# Designing a nanobody against a Streptomyces acyl carrier protein

The target is an acyl carrier protein from Streptomyces.

Target sequence: MDATNRDVVSKAIGQYISENFLDGSDVSELAPDTPLVEWGVLSSMNTSLLLAYIQSDLGVAVPPTHLTARNFADLDAITDLVHTLATEAA

Starting nanobody, numbered sequentially: QVQLVETGGGLVQAGGSLRLSCATSGFTSRLYIAGWYRQAPGKERELVASILSSRYTKYADSVKGRFTISRDNAKNTISLEMNSLKPDDTAVYYCNISYYGRGITENWGQGTQVTVSS

All structures and binding effects here are computer predictions rather than measurements.

## S29Y

Q: What happens with S29Y in the binder's CDR1?

A: The replacement is computed to be unfavorable. Tyrosine only grazes the target's Glu29, as serine did, so the ring apparently finds little to bury. Binder Arg30 and Leu31 gain backbone hydrogen bonds to that glutamate, and the contacts leave the decline unexplained.

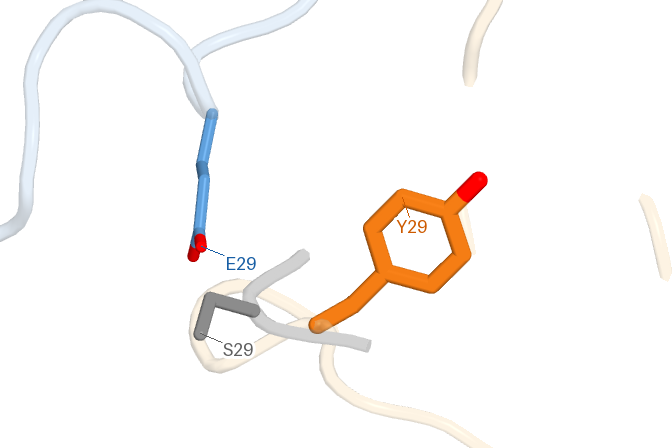
S29Y beside target Glu29, with the old side chain gray, the new one orange and target residues blue. Here and below, any dashes link polar atoms that lie close in one sampled model; the text goes by what most predictions agree on, which may be fewer bonds.

## I33V

Q: How does I33V, also in CDR1, fare?

A: It is computed to be unfavorable. Binder Ile33 rests against the target's Trp39, whereas the valine variant cannot be placed reliably. Valine may cover the indole ring less well.

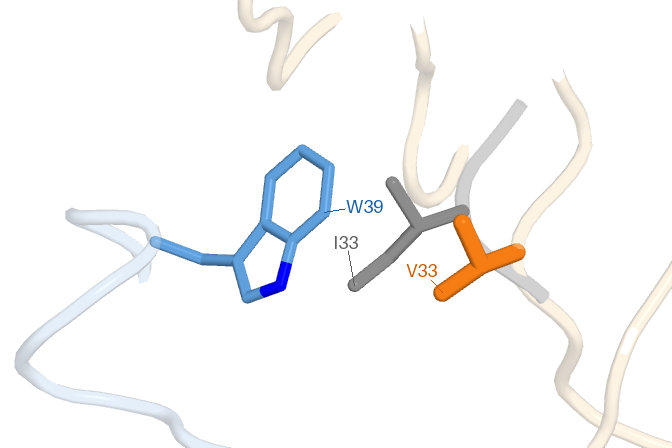
I33V with target Trp39.

## S54E/R55T/Y56F

Q: What does S54E/R55T/Y56F do in CDR2?

A: The computed effect is strongly unfavorable, with no dependable binding geometry. Originally, binder Ser54 hydrogen-bonds to the target's Asp23 and Arg55 forms a salt bridge with it. Binder Tyr56 lies against target Phe21, Leu22, Trp39, Gly40 and Val41, and hydrogen-bonds to the Phe21 backbone. Removing a positive charge, adding an acid near Asp23 and deleting the tyrosine hydroxyl could each contribute.

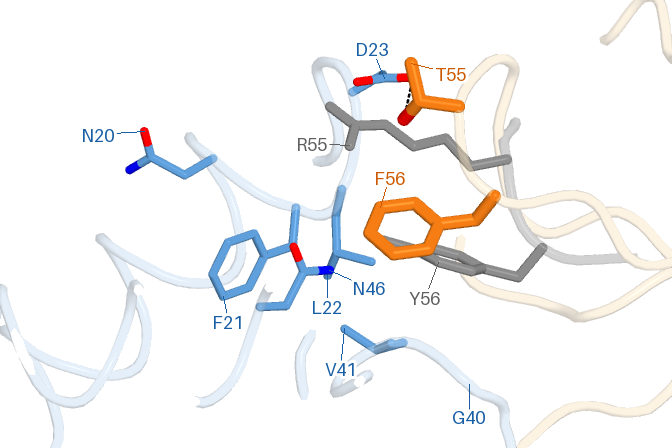
Y56F and R55T near target Phe21, Leu22, Asp23 and Val41.

## I33P

Q: What follows from I33P in CDR1?

A: This replacement is computed to be favorable and carries forward. Proline keeps isoleucine's contact with the target's Trp39 and adds Pro35, while binder Leu31 gains a backbone-to-backbone hydrogen bond with target Glu29. Some contacts disappear, including binder Gly101's bond to target Asp33. Proline's compact ring may both fit this nonpolar patch and shape the loop.

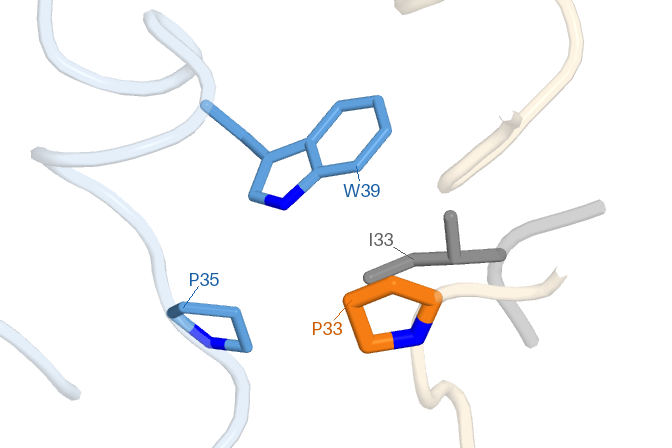
I33P with target Pro35 and Trp39.

## S29P/L31I

Q: How does S29P/L31I affect CDR1?

A: The pair is computed to be favorable and joins the best design so far. Binder Pro29 makes a backbone hydrogen bond to target Ser28, where serine merely brushed Glu29. Binder Ile31 trades leucine's packing against target Leu22 and Thr34 for Ser28, Glu29 and Leu30. It keeps the backbone bonds to Glu29 and Thr34 and adds another to Ala31. Proline and beta-branched isoleucine both restrict backbone motion, which may help these loops pair, but neither is tested alone.

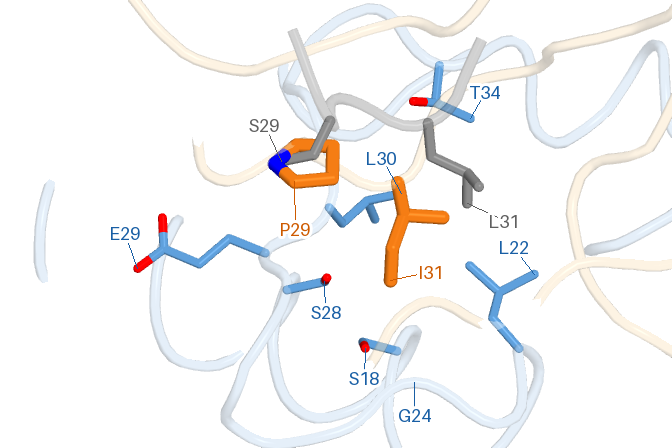
L31I and S29P near target Ser28, Glu29, Leu30 and Thr34.

## I31P/S50T/Y56P

Q: What comes of I31P/S50T/Y56P, spanning CDR1 and CDR2?

A: The variant is computed to be highly unfavorable, and it docks differently. Neither new proline holds on to the target, so the interactions of binder Ile31 and Tyr56 vanish. Proline lacks an amide hydrogen, which plausibly disrupts backbone pairing at position 31. Binder Thr50 keeps serine's contact with target Trp39 and adds a hydrogen bond to its backbone, apparently too little to compensate.

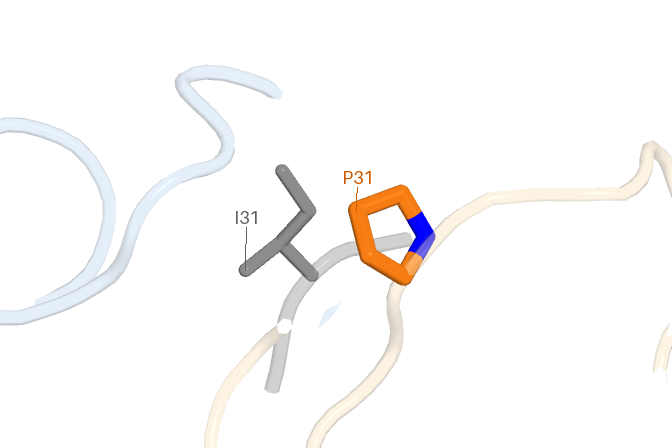
I31P, with the old binder laid onto the new pose and no target residue close enough to draw.

## R30I/S53T

Q: How does R30I/S53T, in CDR1 and CDR2, compare?

A: It is computed to be unfavorable. Binder Arg30 has a salt bridge with target Glu29 and leans on Ala31, while isoleucine only skims that loop. Binder Thr53 touches target Leu22 as serine did, but neighboring Leu52 loses that contact. Either loss could matter, despite a new salt bridge from binder Lys58 to target Glu38.

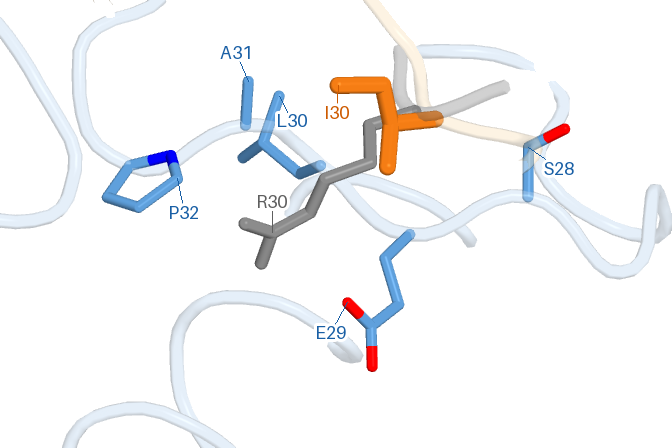
R30I near target Ser28, Glu29 and Ala31.

## R30L/Y32K/Y56V

Q: What about R30L/Y32K/Y56V in the same loops?

A: Computed to be very unfavorable, this variant has no trustworthy placement. It removes binder Arg30's salt bridge, Tyr32's cover of target Ala31, Asp33 and Thr34, and Tyr56's ring beside target Trp39. Flexible lysine and small valine probably cannot replace such broad aromatic surfaces.

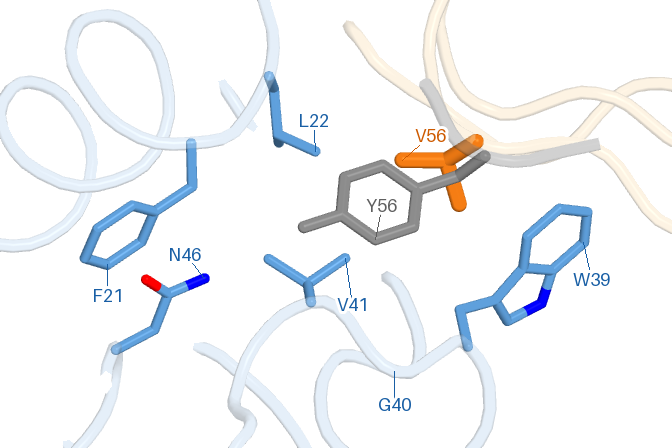
Y56V near target Leu22, Trp39, Gly40 and Val41.

## S53T

Q: What does S53T do alone in CDR2?

A: The replacement is computed to be unfavorable. Threonine still meets the target's Leu22, but binder Tyr32 loses its packing against target Ala31, Asp33 and Thr34. The extra methyl may shift how the binder sits, and may also account for some of the decline with R30I/S53T.

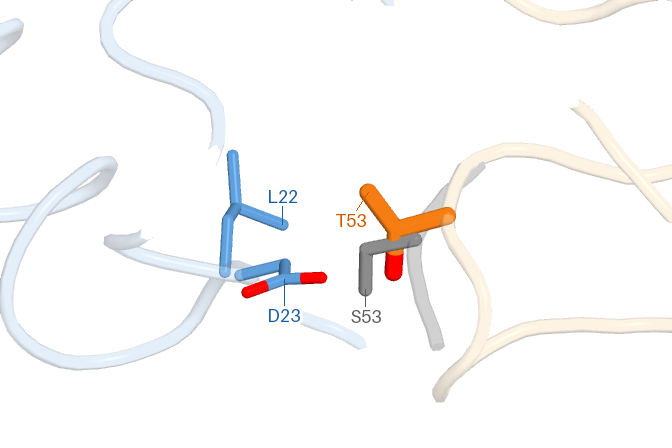
S53T with target Leu22 and Asp23.

## I31L/Y32D

Q: How does I31L/Y32D play out in CDR1?

A: The computed result is markedly unfavorable. Binder Leu31 lacks isoleucine's backbone bond to target Ala31, and Asp32 makes no lasting contact where tyrosine covered target Ala31 through Thr34. A short acid probably suits this spot poorly, given the target's nearby Asp33.

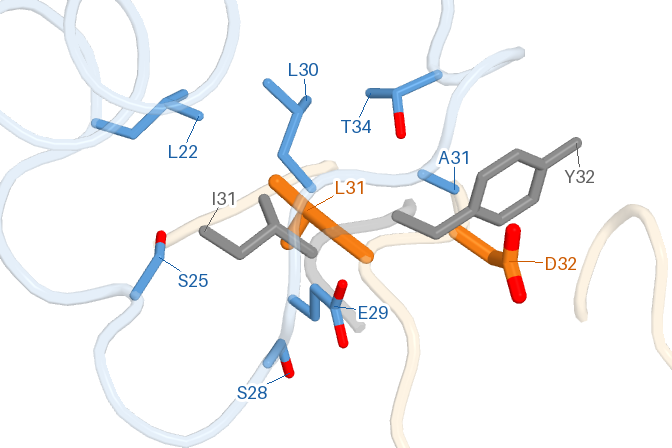
I31L and Y32D near target Glu29, Ala31 and Thr34.

## Y32F/L52F/S53T

Q: What is the effect of Y32F/L52F/S53T across CDR1 and CDR2?

A: The set is computed to be strongly unfavorable, and its docking is uncertain. Binder Leu52 sits among target Leu22, Thr34 and Trp39, where phenylalanine may be too bulky. Binder Tyr32 also loses its hydroxyl, and S53T is already unfavorable alone, so the cause cannot be singled out.

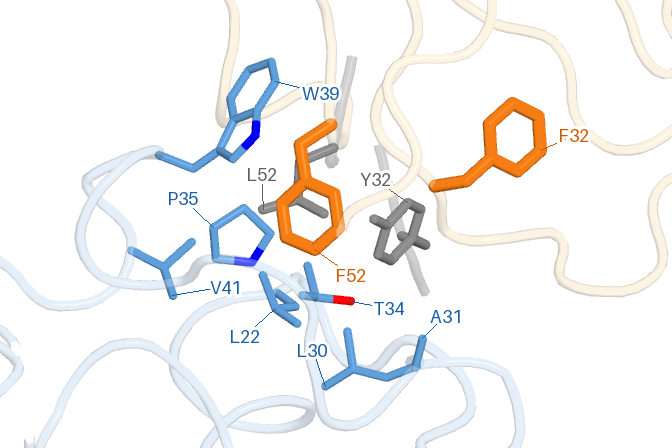
L52F and Y32F near target Leu22, Thr34 and Trp39.

## I51T/K58Y

Q: How does I51T/K58Y in CDR2 turn out?

A: It is computed to be sharply unfavorable. Binder position 51 stays at the fringe of target Trp39, while Tyr58 loses lysine's contact with that ring. Lysine may better suit a tryptophan next to acidic Glu38, though threonine at 51 could also disturb the binder's own packing.

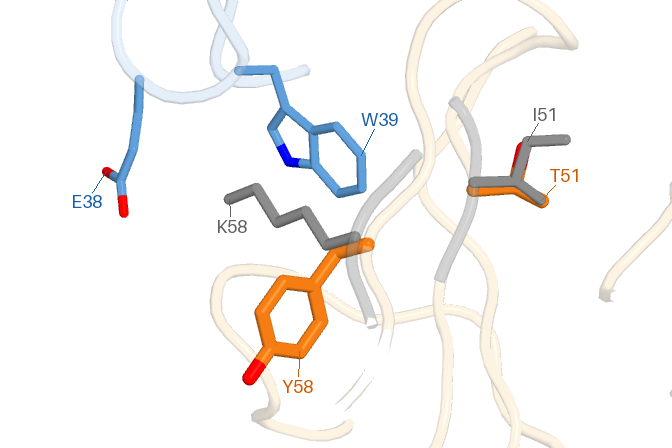
K58Y and I51T with target Glu38 and Trp39.

## R30I/R102D/I104K

Q: What happens with R30I/R102D/I104K, in CDR1 and CDR3?

A: The combination is computed to be favorable, and all three replacements are kept. Binder Lys104 forms a salt bridge with target Asp33, where isoleucine had no persistent contact. Binder Ile30 gives up the bridge to target Glu29 but still touches Ala31, and binder Pro29 gains a backbone bond to that glutamate. Binder position 102 remains unengaged. The new charge pair is a plausible contributor, though no variant isolates it.

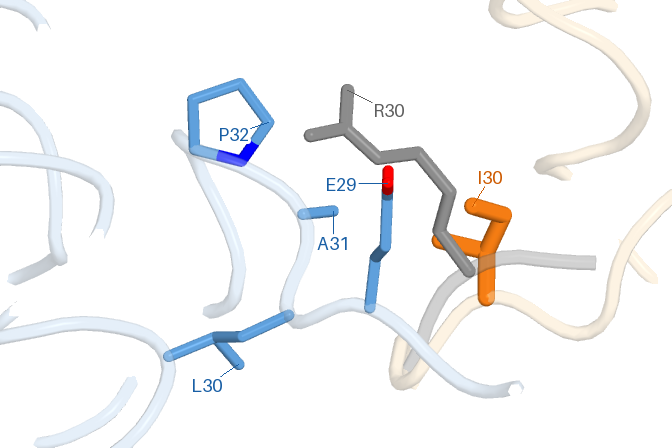
R30I near target Glu29 and Ala31.

## I30R/I31L

Q: What does I30R/I31L, restoring two starting CDR1 residues, do?

A: This reversal is computed to be unfavorable. Binder Arg30 touches target Ala31, like isoleucine, without recovering its salt bridge. Binder Leu31 loses packing against target Ser18, Ser28 and Glu29 and the backbone bond to Ala31. Isoleucine's shape appears to fit position 31 better, although both positions change here.

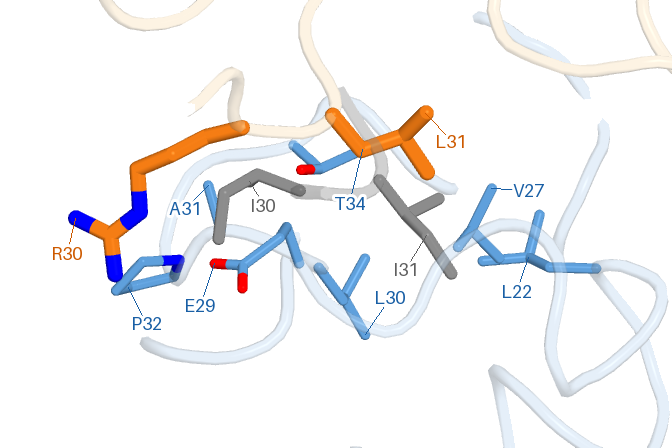
I31L and I30R near target Leu22, Glu29, Ala31 and Thr34.

## P33L/T57S/Y99H

Q: How does P33L/T57S/Y99H, involving all three CDRs, perform?

A: The variant is computed to be heavily unfavorable. Binder Leu33 retains target Trp39 but loses Pro35. Binder His99 only grazes target Ala31, whereas tyrosine lay against Ala31 and Asp33 and hydrogen-bonded to the latter. Binder position 57 stays marginal. Binder Ile31 also loses backbone bonds, suggesting that CDR1 slips out of alignment.

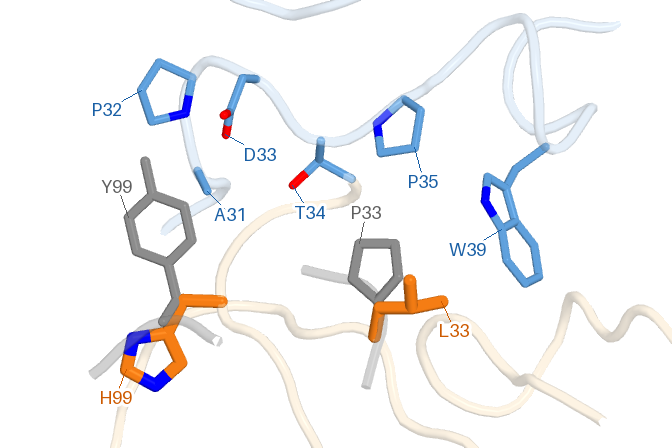
P33L and Y99H near target Ala31, Asp33, Pro35 and Trp39.

## I30K/I31S/L52G

Q: What results from I30K/I31S/L52G in CDR1 and CDR2?

A: The change is computed to be very unfavorable, leaving no reliable model of the complex. Binder Ile30, Ile31 and Leu52 supply nonpolar surface against target Ala31, Leu22, Leu30 and Trp39. Serine and glycine probably leave gaps there, and lysine's role is unclear.

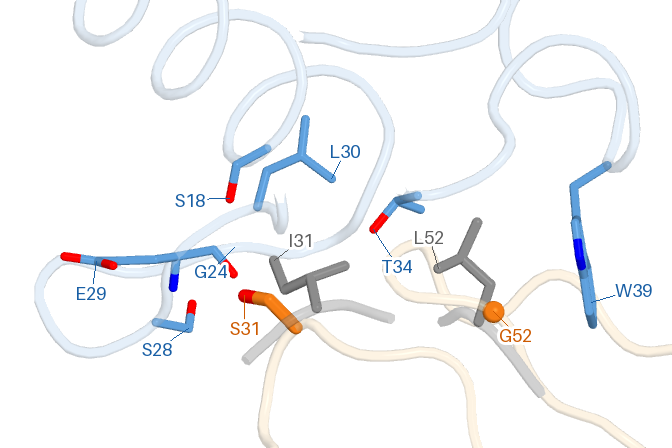
I31S and L52G, with the variant laid onto the earlier design's pose, near target Leu30, Thr34 and Trp39.

## The resulting design

The best design overall carries S29P/R30I/L31I/I33P/R102D/I104K. Together these are computed to be strongly favorable relative to the start, and the interface is predicted with confidence.

Final sequence: QVQLVETGGGLVQAGGSLRLSCATSGFTPIIYPAGWYRQAPGKERELVASILSSRYTKYADSVKGRFTISRDNAKNTISLEMNSLKPDDTAVYYCNISYYGDGKTENWGQGTQVTVSS

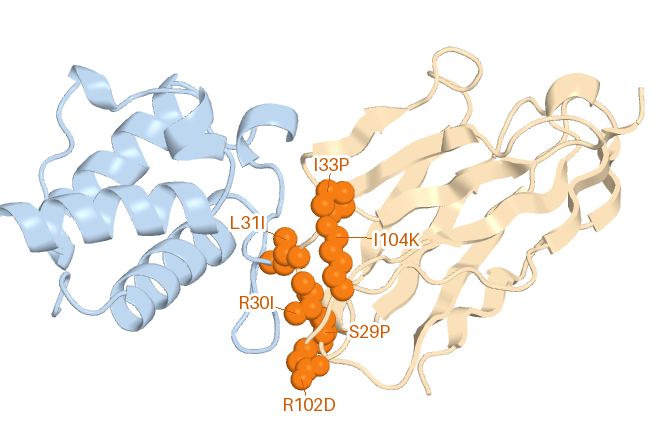
The whole final complex, with the target pale blue, the binder pale orange and side chains differing from the start as orange spheres.

## What this target wants

The predictions favor a CDR1 that pairs its backbone with the target's loop from Glu29 to Thr34. Binder Ile31 is central, with Pro29 and Ile30 alongside, Tyr32 covering the loop and Pro33 meeting target Pro35 and Trp39.

In CDR2, they favor nonpolar cover of target Leu22 and Trp39 by binder Leu52 and Tyr56, with small serines at 50 and 53. Around this patch, the target's acids take complementary partners: binder Ser54 for Asp23, Lys58 for Glu38, and Tyr99 and Lys104 for Asp33.

The clearest replacements to avoid, each computed to be unfavorable alone, are tyrosine at binder position 29, valine at 33 and threonine at 53. The predictions also disfavor variants that replace binder Ile31, Tyr32, Leu52, Tyr56, Lys58 or Tyr99, although that evidence comes entirely from combined replacements.